# Minibinder substitutions against Cardinium ribosome-binding factor A

Target, ribosome-binding factor A from Cardinium: MVQATHAIKIKQMAKLVQRELGILFLIETARLFGGAVISVTTVDLSSDLSLAKVYLSFSLNEEQATLLQKIDGHKSTMRRLLGKRVAGKMHKIPNLKFIIDRSVMQGARVTALIDQLEAD

Starting design, an 89-residue minibinder: DFYQKKMSKKEKENAAELIANFLELVAEDEDTDLKEIERILQGYAKDLIEMVLAKFKVAEKEAKEEGEDVKQYKKLLKILERVIKEMSQ

Predicted structure:
Amino acid sequence: MVQATHAIKIKQMAKLVQRELGILFLIETARLFGGAVISVTTVDLSSDLSLAKVYLSFSLNEEQATLLQKIDGHKSTMRRLLGKRVAGKMHKIPNLKFIIDRSVMQGARVTALIDQLEAD
Amino acid sequence: DFYQKKMSKKEKENAAELIANFLELVAEDEDTDLKEIERILQGYAKDLIEMVLAKFKVAEKEAKEEGEDVKQYKKLLKILERVIKEMSQ
Repeated sequence: MVQATHAIKIKQMAKLVQRELGILFLIETARLFGGAVISVTTVDLSSDLSLAKVYLSFSLNEEQATLLQKIDGHKSTMRRLLGKRVAGKMHKIPNLKFIIDRSVMQGARVTALIDQLEAD
Repeated sequence: DFYQKKMSKKEKENAAELIANFLELVAEDEDTDLKEIERILQGYAKDLIEMVLAKFKVAEKEAKEEGEDVKQYKKLLKILERVIKEMSQ
């Protein structure tokens, strides 16, 4: 019973981190990241709260590795801003690891291909 | 320093899709401060927010057709419409 509650709390905190980083990336886009829209698609939060793996998607098709390097260069700033936003909800602010989300072909693109085939 | 001078039509469409997807995440949670979301949206170009509204309307319609509760979707739709209206004044 108690062990299931801990796993639920970790998932709830991962959702909090995902949402709050999503907000931060939208606020900081023009100032820090050159106007690209950056989306947080998933957060994988360790059970001891020491590390958050943050999976990202970008509006830009080109130079995503360069944008990721720029985001990594601001890692400390992003962690500090996250800490201010989740103060009182998390007793420990995780270190951040930013990863380009390449796990799934986007549904909109698959749907567009299907639509083209059906129109023929 | 790599500044994006112009956003292509496709990049603008991608941006609108990503913002709409983020708003779906917000719609899943009743605790998010929607006044902050409104302030963030006010910082974007009107044509981009109009594209977000169009995409998010489709998302709300699909959720409704699947029998989901769309109360939070409707709150966010009203916010999007208010932001666009205020930009037109």

The site on the target spanned a helical face (K15, Q18, R19, G22, I23, L26, I27 and nearby R85), strand residues S39, S57 and F58, and loop residues including V37, S59, L60 and N61. The binder met it mainly with its first two helices. All structures and outcomes here came from prediction, and no binding was measured.

Each trial was compared with the working design, the best one up to that point. Below, residues belong to the binder unless labelled as the target's.

## Y44N

Y44, in a loop, hydrogen-bonded to the backbone of target L26. Predicted binding was weaker with asparagine. N44 made no lasting contact, probably because it was too short to reach that backbone.

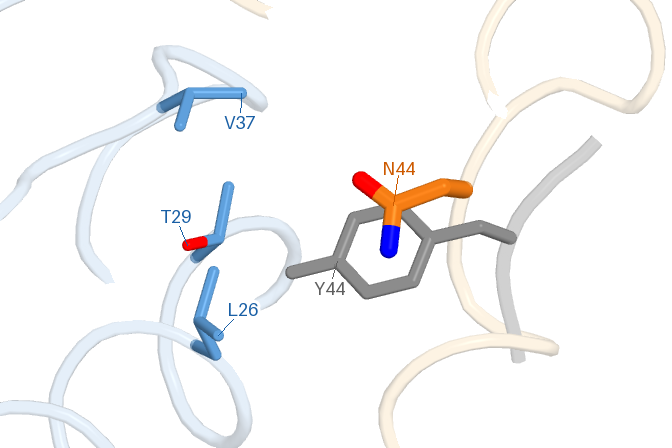
Y44N near target L26, T29 and V37, with the old side chain gray, the new one orange and target residues blue. In every panel, a dashed line is a polar contact in that particular model; only those that persist from model to model count as bonds in the text.

## K10T + E11S + A15D

In helix 1, K10 grazed target N61, E11 rested against target L60, and A15 against target V37. Predicted binding fell sharply. The pose shifted, S11 only brushed the target loop, and although D15 hydrogen-bonded to target S59, N14 lost its bond to that residue's backbone. A charge beside hydrophobic target V37 may have contributed.

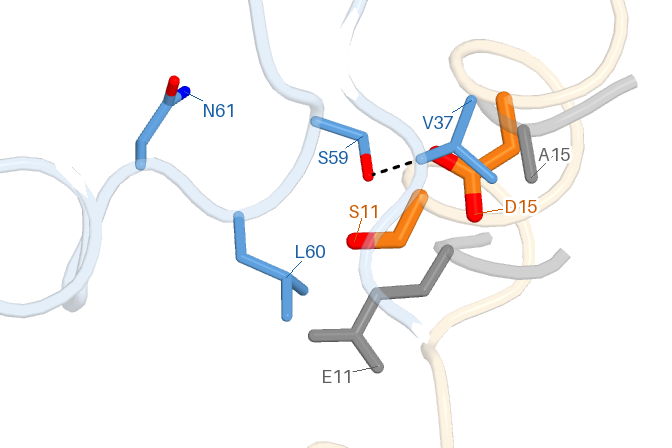
E11S and A15D with target V37, S59, L60 and N61.

## D1S + E36R + Y44F

D1 had no steady contact, E36 in helix 2 formed a salt bridge with target R85, and Y44 bonded to the target L26 backbone. The variant's predicted binding was much weaker. R36 put like charges together, and F44 touched target L26 but lacked the hydrogen-bonding hydroxyl. Either could have been costly.

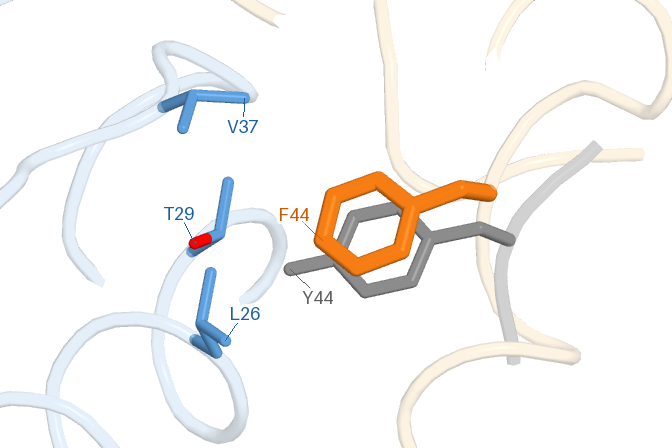
Y44F with target L26, T29 and V37.

## F22L + G43N

F22 in helix 1 lay against target G22, I23 and L26, while G43 in helix 2 made no contact. Predicted binding was stronger, and this became the working design. L22 kept target G22 and L26, V26 gained target R19 and I23, and L25 reached target K15. The smaller leucine may have let the helix settle closer, though N43, which made no contact, could also have helped.

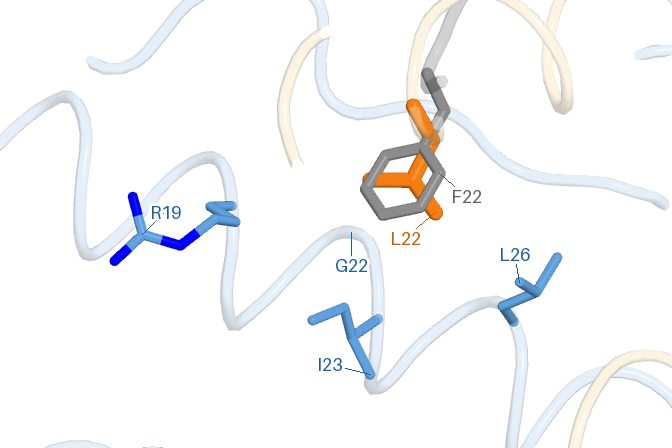
F22L with target R19, G22, I23 and L26.

## D29P

D29, in the loop after helix 1, leaned on target R19 and formed a salt bridge with it. Proline made predicted binding far weaker. The model could not place the binder reliably, perhaps because proline both removed the charge and constrained the backbone.

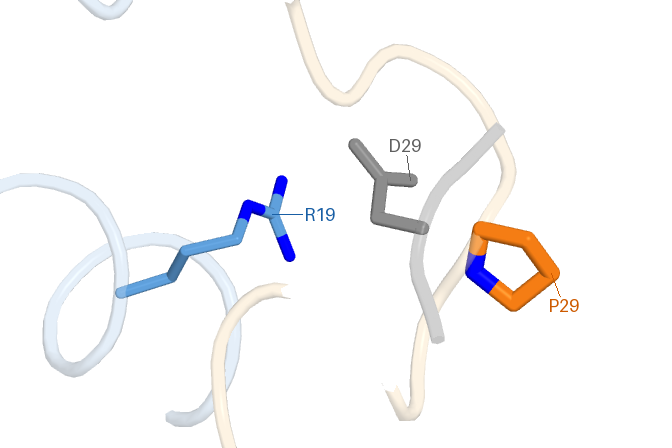
D29P near target R19, with the variant laid onto the earlier design's pose.

## Q4R + E11L + E28A

Q4 had no steady contact, E11 touched target L60, and E28 in helix 1 paired with target K15. Predicted binding was much weaker. The binder adopted a different pose in which none of the new residues held the target. Removing acids from both ends of helix 1 may have unseated it.

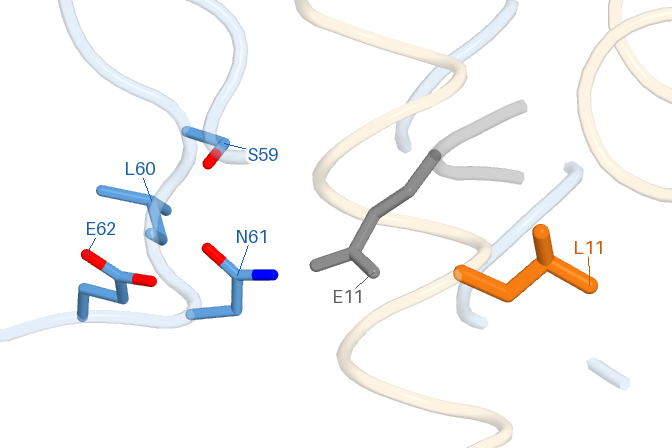
E11L with target S59, L60, N61 and E62.

## K10A

K10 made only a glancing contact with target N61. Predicted binding was essentially unchanged, and the working design stayed as it was. A10 lost that contact, suggesting it had mattered little.

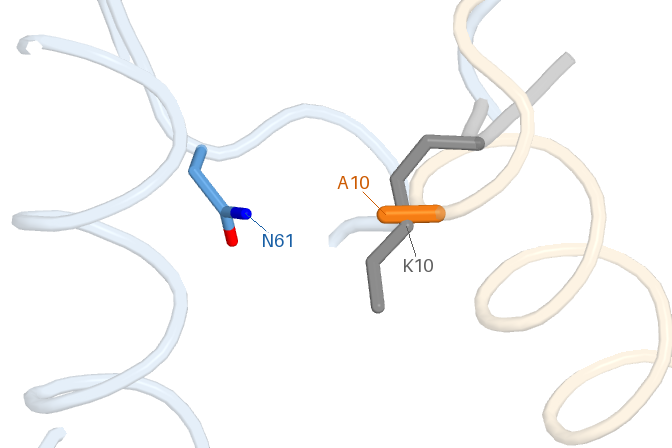
K10A beside target N61.

## V83I

V83, in helix 4, did not touch the target. Isoleucine gave stronger predicted binding and was carried forward. I83 made no contact either, but L22 now reached target I23. The extra methylene may have adjusted the binder's internal packing, although the contacts did not establish a cause.

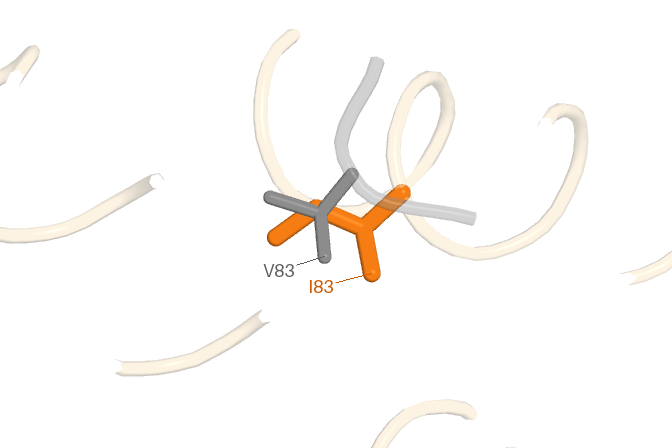
V83I, with no target residue close enough to draw.

## F2N

F2, in the N-terminal loop, had no steady target contact. Predicted binding stayed about the same, and the substitution was not adopted here. N2 also stayed clear of the target.

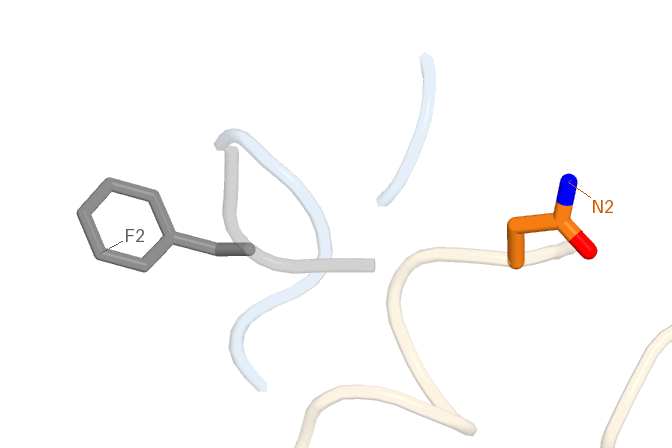
F2N, with the old binder laid onto the new pose and no target residue close enough to draw.

## E11R

E11 lay against target L60. With arginine, predicted binding was far weaker. No reliable pose emerged. This single substitution suggested that glutamate's charge or shape mattered, though its contact with a leucine did not explain why.

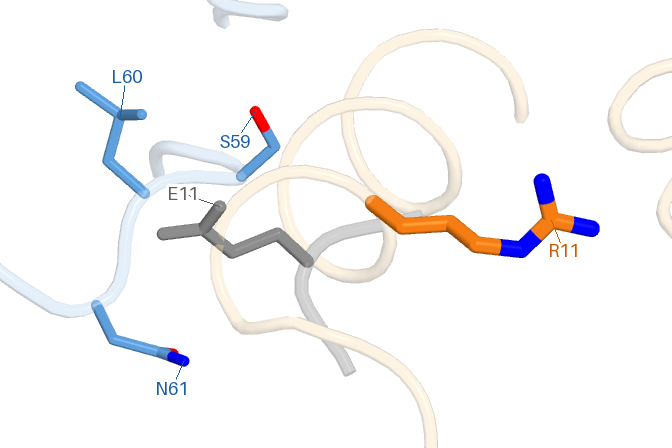
E11R near target S59, L60 and N61, with the variant laid onto the earlier design's pose.

## K10R + I19F + E28P

K10 brushed target N61, I19 in helix 1 nestled against target L26 and V37, and E28 paired with target K15. Predicted binding dropped steeply. In a different pose, R10 bonded to the target G34 backbone, touched target L60 and paired with target E63, while F19 and P28 made no contact. A bulky ring in the interface or a proline in the helix could have displaced the binder.

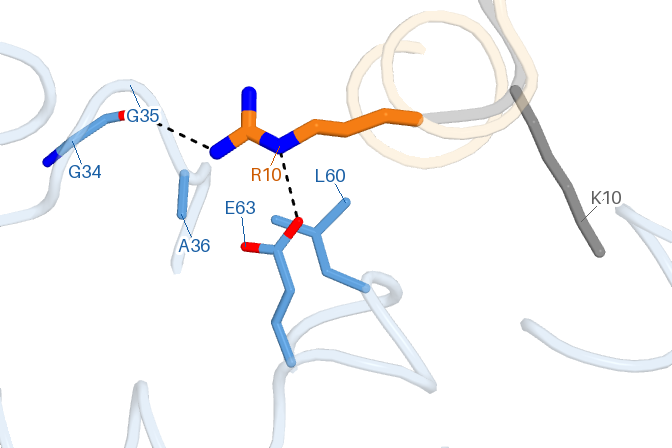
K10R with target G34, G35, A36, L60 and E63, the old binder laid onto the new pose.

## E28R + D29E + E36Q

E28, D29 and E36 formed salt bridges with target K15, R19 and R85, respectively. Replacing them together weakened predicted binding. R28 faced a like charge, E29 touched target R19 without pairing, and Q36 made a neutral hydrogen bond to target R85. New bridges from D31 to target R19 and K89 apparently did not compensate.

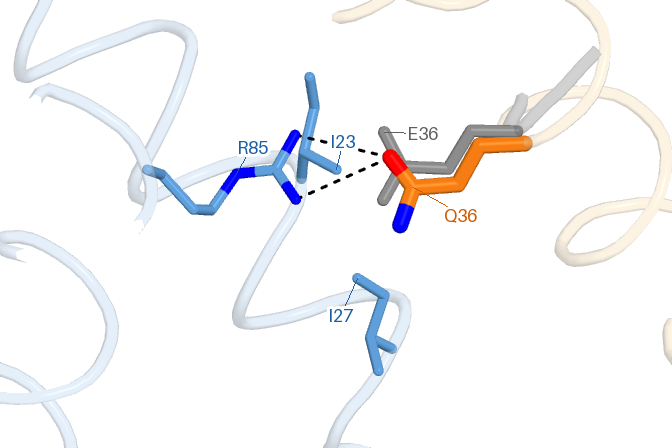
E36Q with target I23, I27 and R85.

## L25K

L25 in helix 1 sat against target Q18 and R19. Predicted binding was much weaker with lysine. K25 kept only target Q18, and E28 lost its bridge to target K15. Leucine probably suited the nonpolar stems of these side chains, whereas lysine added positive charge to an already basic patch.

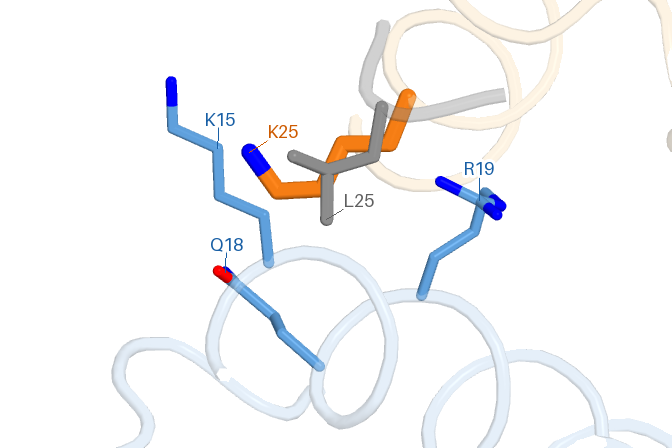
L25K with target K15, Q18 and R19.

## F2R + A15Y + T32Y

F2 was free of the target, A15 touched target V37, and loop residue T32 hydrogen-bonded to target R19. The result was far weaker predicted binding. Y15 extended to target F58 and S59, and Y32 bonded to target E20 and R85. However, E11, N14 and L18 lost their contacts with target L60, S59 and V37, respectively, so the tyrosine at 15 may have wedged the surfaces apart.

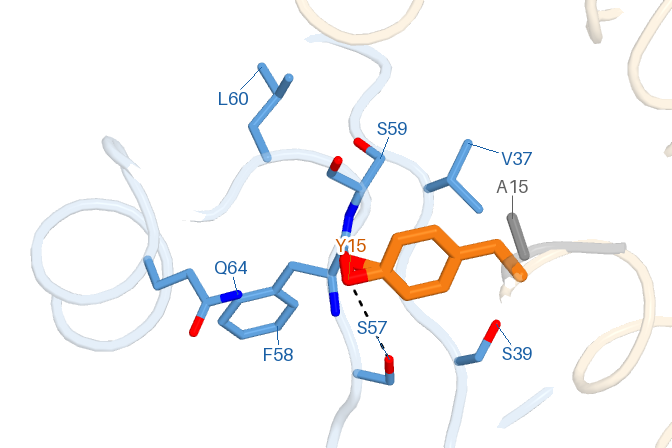
A15Y with target V37, S39, S57, F58, S59, L60 and Q64, the old binder laid onto the new pose.

## F2T + Q4S + E11F

F2 made no contact, Q4 skimmed target G35, and E11 met target L60. Predicted binding weakened greatly. The pose shifted, none of the new residues engaged the target, and N14 came off target S59. As in the leucine variant, a hydrophobic residue at 11 failed to take over the contact with target L60.

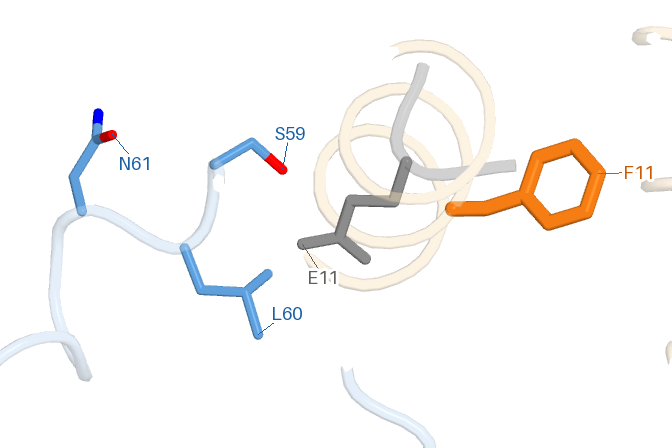
E11F with target S59, L60 and N61.

## F2N + Q4F + D29G

F2 had no partner, Q4 lightly touched target G35, and D29 paired with target R19. Predicted binding was weaker. F4 settled against target G35 and V37, but G29 made no contact and L22 lost target I23. The missing salt bridge was a plausible cause, since it was also absent with glutamate and impossible with proline.

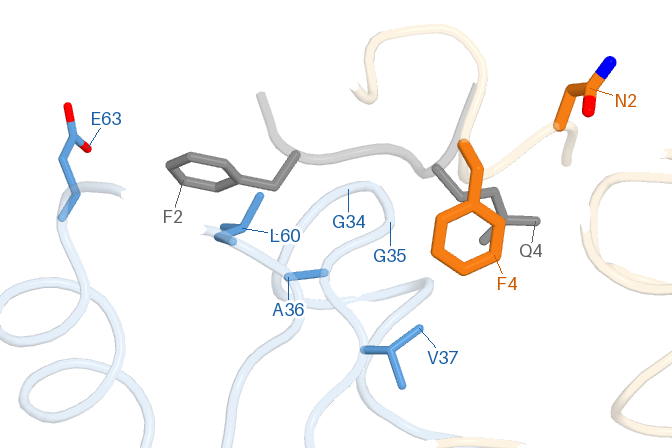
Q4F and F2N with target G34, G35, A36, V37, L60 and E63.

## F2N + L18M + L22E

F2 was off the interface. L18 in helix 1 covered target V37, S39, S57, F58 and S59, and L22 covered target G22, I23 and L26. This combination had weaker predicted binding. N2 bonded to target G34 through its backbone, M18 traded target S57 for I38, and E22 bonded to the target I23 backbone. Meanwhile L25 and E28 lost their partners, possibly because a charge on this hydrophobic patch disturbed the helix's fit.

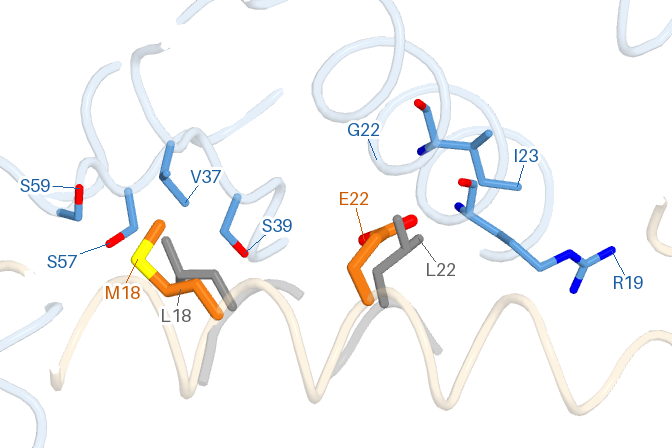
L18M and L22E with target R19, G22, I23, V37, S39, S57 and S59.

## F2N + A15G + M87A

A15 rested on target V37, while F2 and M87, the latter in helix 4, had no steady contact. Predicted binding became stronger, and all three substitutions were kept. G15 only grazed target V37 and S59, and N2 and A87 touched nothing on the target. F2N alone had been neutral, pointing toward the other two. Glycine may have eased a tight fit, consistent with the weaker variants carrying aspartate or tyrosine there, but its effect was not isolated.

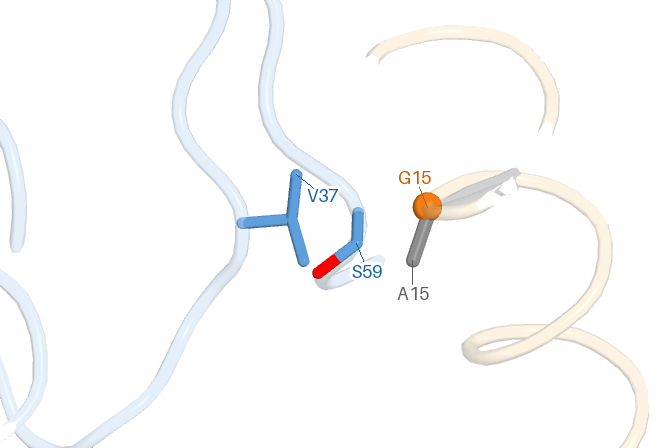
A15G with target V37 and S59.

## Final design

The best design carried F2N + A15G + F22L + G43N + V83I + M87A. Its interface was modelled with confidence, and its predicted binding was far stronger than the starting design's.

Final sequence: DNYQKKMSKKEKENGAELIANLLELVAEDEDTDLKEIERILQNYAKDLIEMVLAKFKVAEKEAKEEGEDVKQYKKLLKILERIIKEASQ

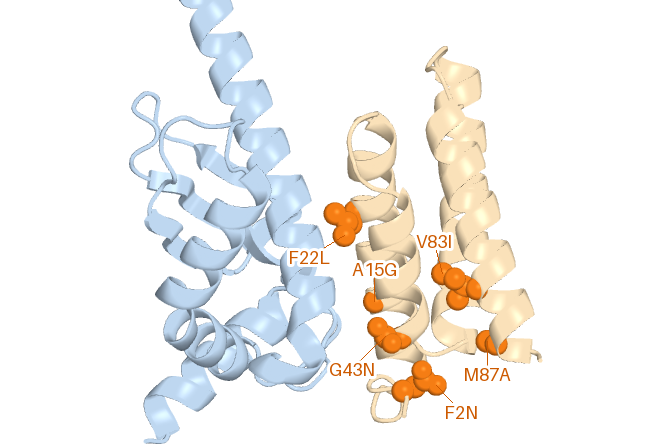
The final complex, with the target pale blue, the binder pale orange and side chains that differ from the start as orange spheres.

## What the predictions favored

The predictions favored a hydrophobic center of moderate-sized aliphatic side chains. L18 and I19 covered the area around target V37, while L22, I37 and I40 covered target I23, L26 and I27. Position 25 did better with leucine than lysine against target Q18 and R19, and the preferred designs kept position 15 very small.

Around that center, the favored designs matched target K15, R19 and R85 with the acids E28, D29 and E36. They also retained E11 and N14 against the target's S59–N61 loop, and Y44 with its hydrogen bond to the target L26 backbone. Positions 2 and 10 tolerated asparagine and alanine, and isoleucine at 83 helped from outside the interface.

The predictions argued against positive charge facing the basic patch, proline at 28 or 29, charge at 15 or 22, large rings at 15 or 19, and replacing E11, although much of this evidence came from combined substitutions. New contacts generally did not make up for disrupting the existing ones.